Side-chain swaps in a nanobody against nicotinate-nucleotide adenylyltransferase

The target is nicotinate-nucleotide adenylyltransferase from Flavobacteriaceae, with this sequence: MKNYLKVFLLIGLTNLTIAQNDIAHLALPNPLVYNNSETILNSEYLTTVTNKEFPVNVQNLQNAVANYNIKTSDVYLSKIDSDYIVKFKQANNFITASYDKDGQLLTCQENYKSIKLPYVLSSKLIKEYPNWGIKKVDCEIQYTKDKQHSEIIYRVLINNKNKSKRIALTL

The starting nanobody, numbered sequentially rather than by an antibody scheme: QWQLVESGGGLVQAGGSLRLSCTASGFTVSTAGTGWYRQTAGNEREWVAFIRTDGEIDYADSVKGRFTISRDNAKNTVYLQMNSLKPEDTAVYYCAAEPRFYVPASWGQGTPVTVSS

Here is the predicted structure of the unmutated complex.
């Protein structure tokens, strides 16, 4: 019977906060190690989610997820066959990742604020909503290892004078 | 099957208050961004308020400072507290969960609110 114990680990950076019932973990990638290890533990994740137009702090969070080694956690010493849930947070951005006991990344749910809307989507908005302004753009990403892909949803708040709309856009 | 059921609408005088409730079944309300929309006859639905899975909240400018959205995970319910109501707040109010990966948007059937002058 699989153990339902879920392990939450907190790794702090500046301006990190603890969410209720979750432990925020943020592991920045180490500088180059002397053996010049190319071992990004979950490099497939980075290949799937990389977007050069994301802010550096978002890319840093994604790198932290890919390079996180659950086996270095004090909690890992339990050797229980369970999933490890780790929350990476910096400012208003966060990633909730799950790892198996071998350190393989199983899923990520990612939430980013103030993301630049891709040109193809902003062009669509201008055509469909002339004279509406973009007020807020948030981005959600879901990565699933078994499907070897990610889904991206942009959630856009637009306004025109006193009217507002929330719109979900996908590529 | 995912369902959202609104309640708490009715008739209220201008300046009054109402509390709308939106109870989810078939899913846990904290796993989807959930919000309130309103619609008057002949118009498109207008977004009112939204609470994300991480608890962050946004309001339309027209209701900011008067309306408060909240979530009670134990009751699987999202609330909209509406204070200082105006006749222009008269509408059918809908609760909706935003579309998620592989899950389409879910909408309630709506609860009418009438604000008399």
């Amino acid at each position: 019977m699989k153990n339902y114990l879920k392990v939450f680990l907190l790794i702090g950076l500046t301006n990190l906060t603890i969410a209720q019932n979750d432990i925020a973990h943020l592991a920045l990638p180490n500088p180059l190690v002397y053996n010049n290890s190319e071992t990004i533990l979950n490099s497939e994740y980075l290949t799937t989610v990389t977007n050069k137009e994301f802010p550096v702090n978002v890319q840093n969070l994604q790198n932290a997820v890919a390079n996180y080694n659950i086996k270095t956690s004090d909690v890992y010493l339990s050797k229980i066959d369970s999933d490890y849930i780790v929350k990476f947070k910096q400012a208003n951005n966060f990633i909730t990742a799950s790892y198996d006991k071998d350190g393989q990344l199983l899923t990520c749910q990612e939430n980013y604020k103030s993301i630049k809307l891709p040109y193809v989507l902003s062009s669509k908005l201008i055509k469909e909503y002339p004279n509406w302004g973009i007020k807020k753009v948030d981005c959600e990403i879901q990565y699933t290892k078994d499907k070897q892909h990610s889904e991206i949803i942009y959630r856009v708040l637009i306004n025109n004078k006193n009217k507002s709309k929330r719109i979900a856009l996908t590529l | 099957q995912w369902q959202l059921v609104e309640s708490g609408g009715g008739l209220v005088q201008a300046g009054g208050s109402l509390r709308l409730s939106c109870t989810a079944s078939g899913f846990t309300v904290s796993t989807a961004g959930t919000g309130w929309y309103r619609q008057t006859a002949g118009n498109e639905r207008e977004w009112v308020a939204f609470i994300r899975t991480d608890g962050e909240i946004d309001y339309a400018d027209s209701v900011k400072g008067r309306f408060t959205i909240s979530r009670d995970n134990a009751k699987n319910t999202v609330y909209l507290q509406m204070n200082s109501l105006k006749p222009e707040d008269t509408a059918v109010y809908y609760c909706a969960a935003e579309p998620r990966f592989y899950v389409p948007a879910s909408w309630g059937q709506g609860t009418p609110v009438t604000v008399s002058s």

Every structure and effect described here is a prediction from a structural model, plausible but not verified by experiment.

The first mutant, Y102->S in the binder's CDR3, is predicted to stabilize the complex greatly. The tyrosine rests against target E151 and hydrogen bonds to it, whereas the serine makes a backbone hydrogen bond with target R155. Binder D61 also gains a backbone hydrogen bond with target S164. Removing the ring may let the loop settle more comfortably beside the strand carrying R155. This mutant becomes the working design.

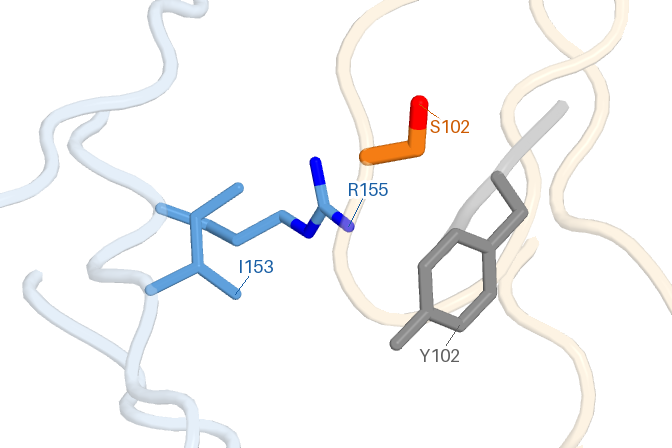
Y102->S with the old binder laid onto the new pose, showing the old side chain in gray, the new in orange, and target I153 and R155 in blue. In every panel, a dashed line is a polar contact in that particular model; the description keeps to bonds found in a majority of the models.

With E98->D, also in CDR3, predicted affinity is far lower. The glutamate lies against target R155 and forms salt bridges with both R155 and R166, but with aspartate the model cannot place the binder reliably. The charge is the same and the side chain is one carbon shorter, which suggests that reaching these arginines matters. E98 stays.

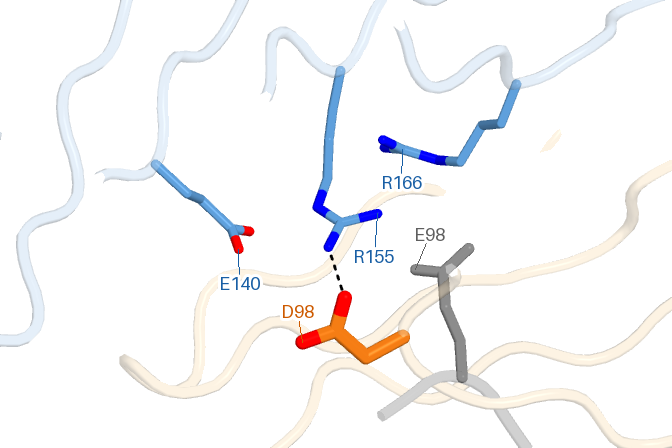
E98->D beside target E140, R155 and R166.

The CDR3 swap R100->N is predicted to destabilize the complex. Arginine hydrogen bonds to target N111, while asparagine only grazes target I153 and R155. The backbone hydrogen bonds from binder D61 to target S164 and binder S102 to target R155 disappear, although binder W47 gains a main-chain bond with S164. The shorter residue probably cannot span the distance to N111, and the swap is dropped.

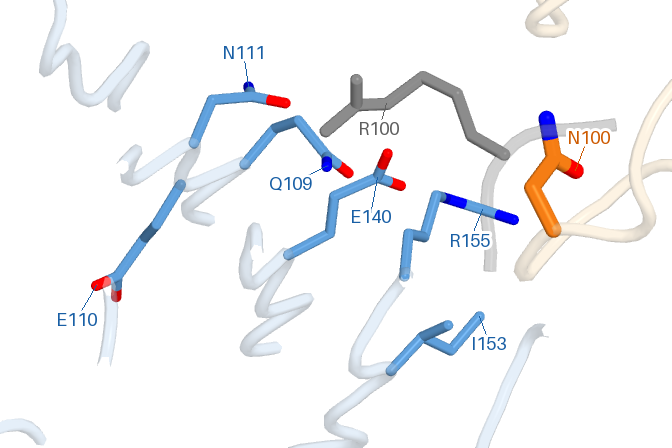
R100->N with target N111, E140, I153 and R155.

F101->I lowers predicted affinity sharply. In the working design this CDR3 phenylalanine lies across target E140, I141 and Q142 and makes a backbone hydrogen bond with E140. The isoleucine mutant has no dependable binding geometry and is set aside. Hydrophobicity alone seems insufficient, perhaps because a branched side chain cannot cover the strand as a flat ring does.

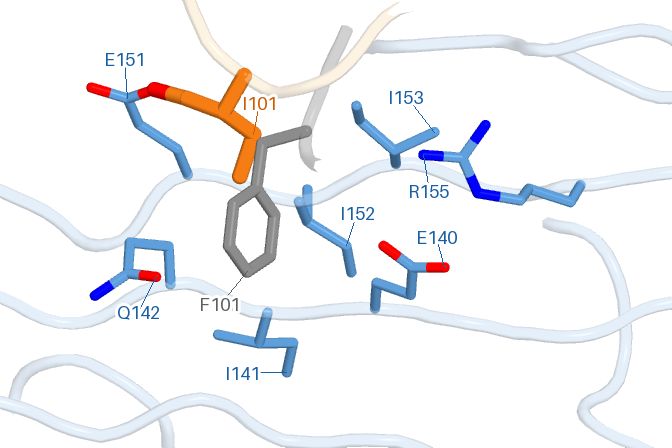
F101->I near target E140, I141, Q142 and I153.

D54->T + V103->N is predicted to destabilize the complex severely. In CDR2, D54 forms a salt bridge with target K113, while V103 in CDR3 only brushes target A168. With both replaced, the binder's placement becomes uncertain. Losing the charge pair is a plausible cause, but the effects of the two swaps cannot be separated, and neither is kept.

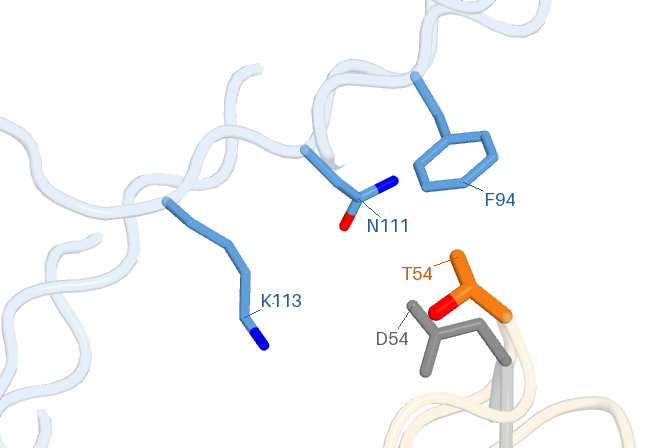
D54->T with target F94, N111 and K113.

For F101->S, predicted affinity is much lower. Serine offers almost none of the surface that the ring lays against target E140, I141 and Q142, and the model finds no convincing arrangement of the complex. As with isoleucine, the likely cost is lost aromatic packing, so the working design retains F101.

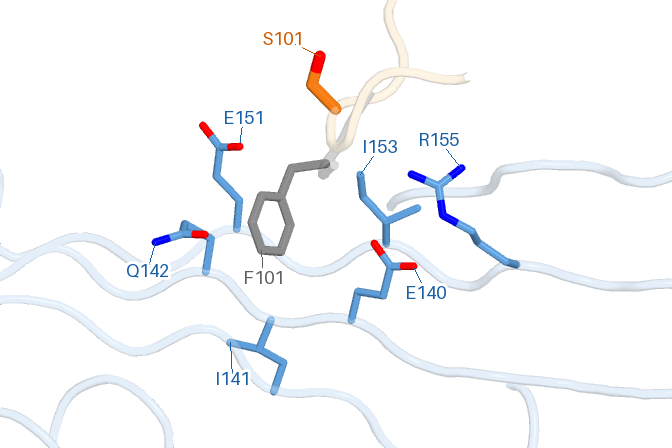
F101->S beside target E140, I141 and Q142.

R100->S gives lower predicted affinity than the working design. The hydrogen bond to target N111 gives way to faint contact with target I153 and R155. Binder D61 and S102 again lose their backbone hydrogen bonds, and binder W47 gains one with target S164. Two short polar residues thus behave alike, pointing to arginine's length or charge as the useful feature. R100 remains.

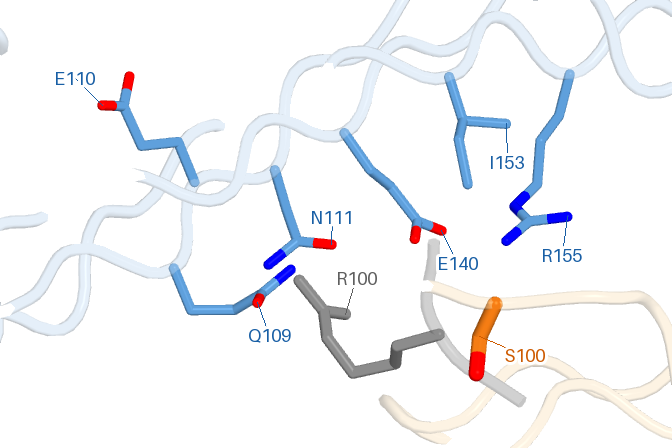
R100->S among target Q109, N111, I153 and R155.

Together, D58->Y + E98->A are predicted to destabilize the complex greatly, and are not carried forward. D58 in CDR2 pairs with target K136, though it also sits near the like charge of target D138, and E98 bridges target R155 and R166. Without these acids the binder has no well-defined position. The earlier sensitivity of E98 makes alanine a suspect, but the tyrosine's own effect is unknown.

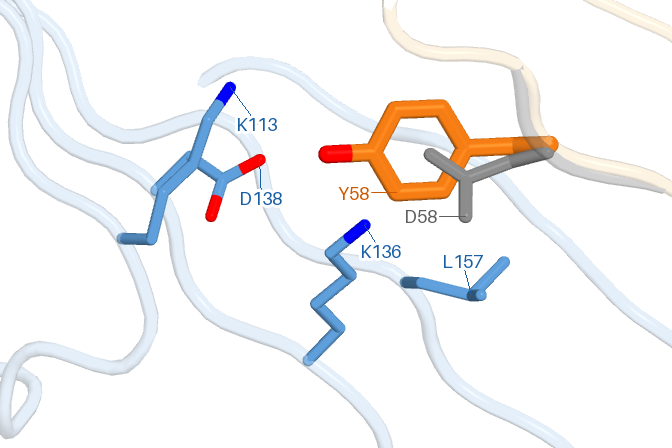
D58->Y, with the mutant laid onto the earlier design's pose, near target K136, D138 and L157.

Predicted affinity falls steeply with R100->S + F101->S. The pair removes both the side chain that hydrogen bonds to target N111 and the ring covering target E140 through Q142, leaving no trustworthy model of the new contacts. Each swap is unfavorable alone, and trimming both neighbors offers no rescue. The working design is unchanged.

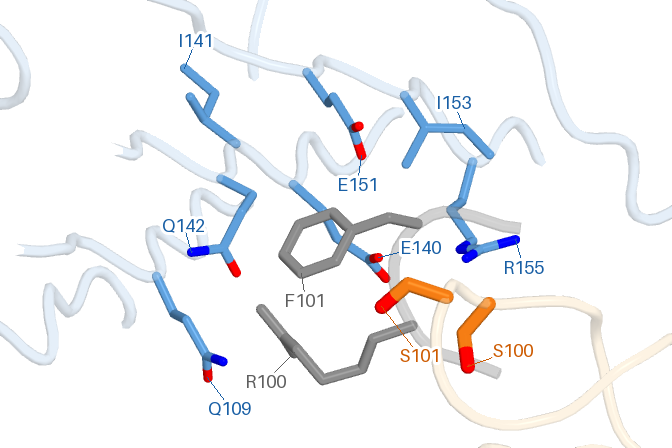
R100->S + F101->S, with the mutant laid onto the earlier design's pose, near target Q109, E140, I141 and Q142.

E56->S in CDR2 leaves predicted affinity about the same. Glutamate forms salt bridges with target K113 and K136 but lies near target D138, whereas serine simply hydrogen bonds to K113. Elsewhere, binder W47 gains its main-chain bond with target S164 and binder E98 settles against target R166, while binder D61 and S102 lose their backbone bonds and binder R52 comes near the positive target K136. These gains and losses may cancel, helped by relief of the repulsion from D138. The working design keeps E56.

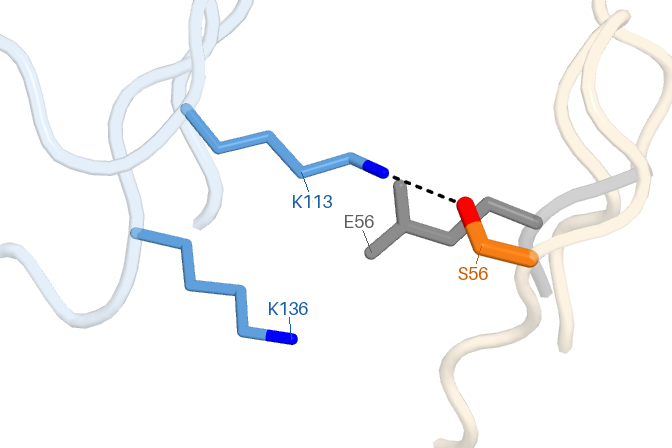
E56->S with target K113 and K136.

R52->H, another CDR2 swap, is predicted to stabilize the complex. Arginine makes a salt bridge with target D138, but brings its positive charge close to target K113 and R166. Histidine, shorter and mostly neutral, only skims those residues and target K136. The backbone hydrogen bond with target S164 also passes from binder D61 to W47. In so basic a patch, easing repulsion appears to be worth more than the salt bridge. H52 joins S102 in the working design.

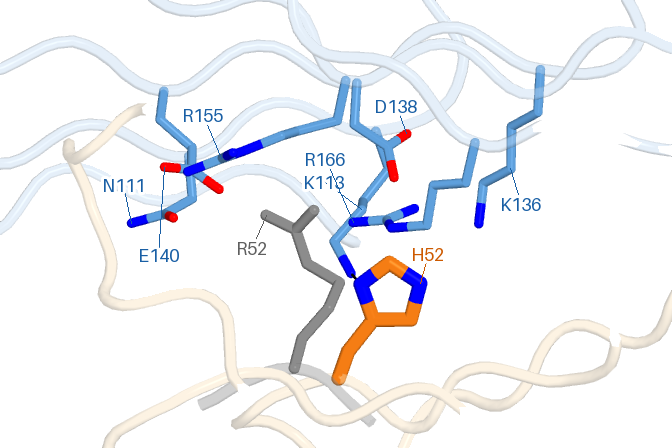
R52->H among target K113, K136, D138 and R166.

On this H52 background, R100->S makes predicted affinity far lower. Here the arginine has only glancing contact with target Q109, N111 and E140, yet the serine mutant cannot be positioned with confidence. Such light contacts do not explain so large an effect, and they suggest that the N111 hydrogen bond is not the whole of arginine's contribution. R100 is retained.

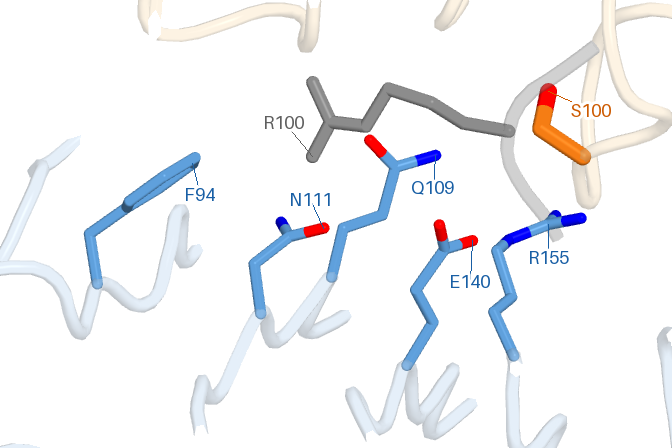
R100->S near target Q109, N111 and E140.

F101->M is predicted to destabilize the complex strongly. Phenylalanine covers target Q109, E140, I141 and Q142 and has a backbone hydrogen bond with E140, while methionine lies against target E151, I152 and I153 instead. Binder W47 and S102 lose their backbone bonds and binder D58 leaves target L157, although binder D61 regains its bond with target S164. The flexible chain finds somewhere to pack, but apparently does not hold the binder as the ring does. F101 stays.

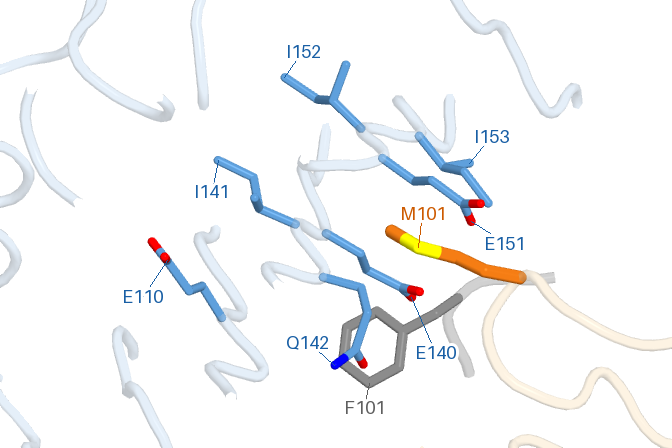
F101->M with target E140, I141, Q142, E151, I152 and I153.

With F50->W + S102->Y, predicted affinity is again much lower, and both swaps are discarded. Local contacts change little: position 50 in CDR2 still rests on target R166, and position 102 keeps its backbone hydrogen bond with target R155. However, packing is lost between binder W47 and target K165, and between binder D58 and target L157. The added bulk may shift the binder. The first mutant casts suspicion on tyrosine, though tryptophan could contribute too.

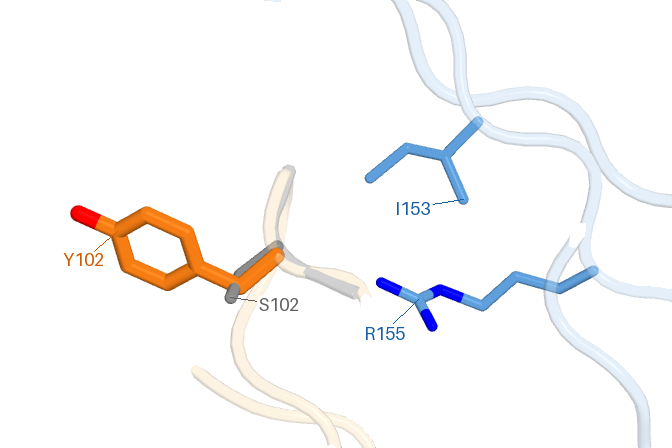
S102->Y beside target I153 and R155.

E56->D + P104->G gives higher predicted affinity. Aspartate preserves the salt bridges with target K113 and K136, and position 104 in CDR3 has no persistent target contact as either proline or glycine. The gains appear elsewhere: framework R45 of the binder makes a backbone hydrogen bond with target K165, and binder V103 nestles against target A168 and T170. Glycine may free the loop to seat its neighbor, or the shorter acid may draw the binder closer, but neither swap is tested alone. Both enter the working design.

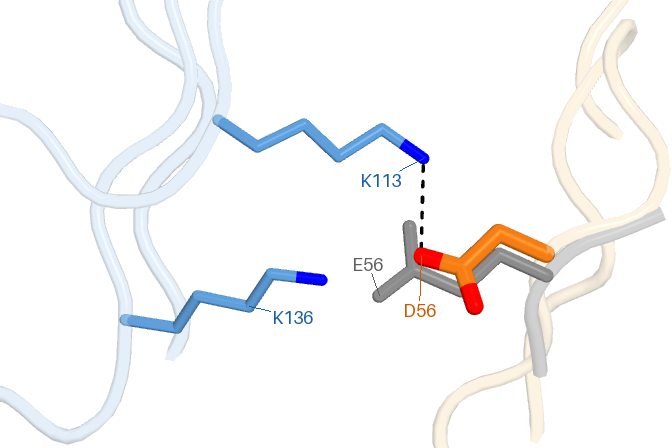
E56->D with target K113 and K136.

R100->S + S102->H is predicted to destabilize the complex greatly. In the working design, R100 hydrogen bonds to target N111 and S102 has its backbone bond with target R155, whereas the mutant yields no reliable bound structure. The result agrees with every other replacement of R100, so it says little about histidine at 102. Neither swap is adopted.

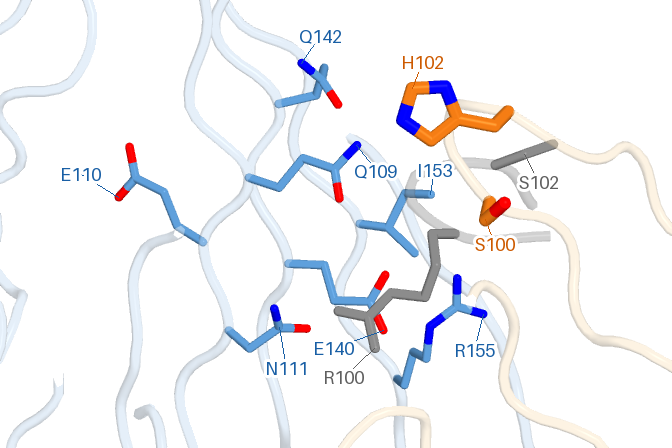
R100->S + S102->H near target N111, E140, I153 and R155.

Predicted affinity is essentially unchanged by S102->M + V103->T. Methionine maintains the backbone hydrogen bond with target R155, and threonine lies against target I153 and A168 where valine meets A168 and T170. A backbone bond need not depend on a particular side chain, and threonine resembles valine in shape, which may explain the tolerance. At least in this pairing, position 102 need not be small. The working design keeps S102 and V103.

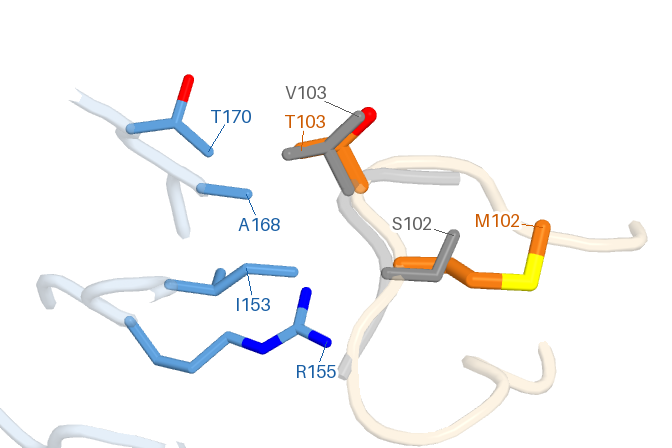
S102->M + V103->T with target I153, R155, A168 and T170.

The best design overall carries R52->H + E56->D + Y102->S + P104->G, and has a confidently modelled interface and far higher predicted affinity than the start. Its sequence is: QWQLVESGGGLVQAGGSLRLSCTASGFTVSTAGTGWYRQTAGNEREWVAFIHTDGDIDYADSVKGRFTISRDNAKNTVYLQMNSLKPEDTAVYYCAAEPRFSVGASWGQGTPVTVSS

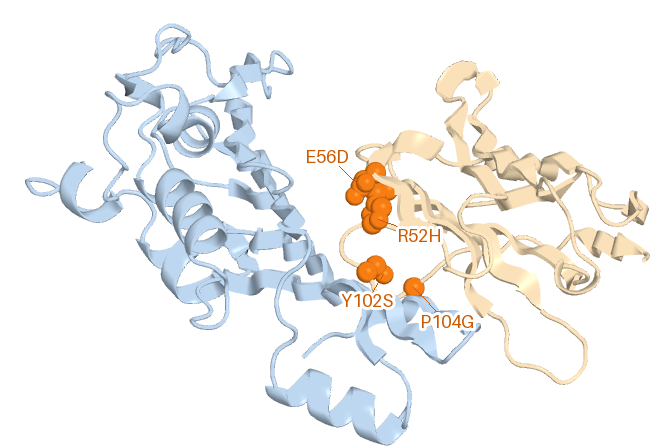
The whole final complex, with the target in pale blue, the binder in pale orange and the side chains that differ from the start as orange spheres.

The predictions favor a binder whose CDR3 presents E98, R100 and F101 to the target's strands. Position 98 appears to need glutamate's reach to pair with target R155 and R166. Position 100 does best as arginine, near target N111, even when its contacts look slight. Position 101 prefers phenylalanine over target E140 through Q142, with isoleucine, methionine and serine all predicted to bind far more weakly. Around this core, binder P99 and S102 make backbone hydrogen bonds with target R155, and binder V103 covers target A168 and T170. Serine is favored over tyrosine at 102, while methionine there is tolerated alongside threonine at 103.

Beyond CDR3, the favored design meets the target's lysines with acids: binder D54, D56 and D58 face target K113 and K136, and framework E44 and D61 pair with target K165 and K135, respectively. Position 56 also accepts serine, and its aspartate is favored in combination with glycine at 104. Binder W47 and F50 supply aromatic packing around target R166, and binder R45 and W47 add backbone hydrogen bonds to the same strand. At position 52, a mostly neutral histidine suits the basic surroundings better than arginine. The predictions argue against crowding that patch with positive charge, shortening binder E98 or R100, giving up the ring at 101, or placing larger aromatics at 50 and 102 together.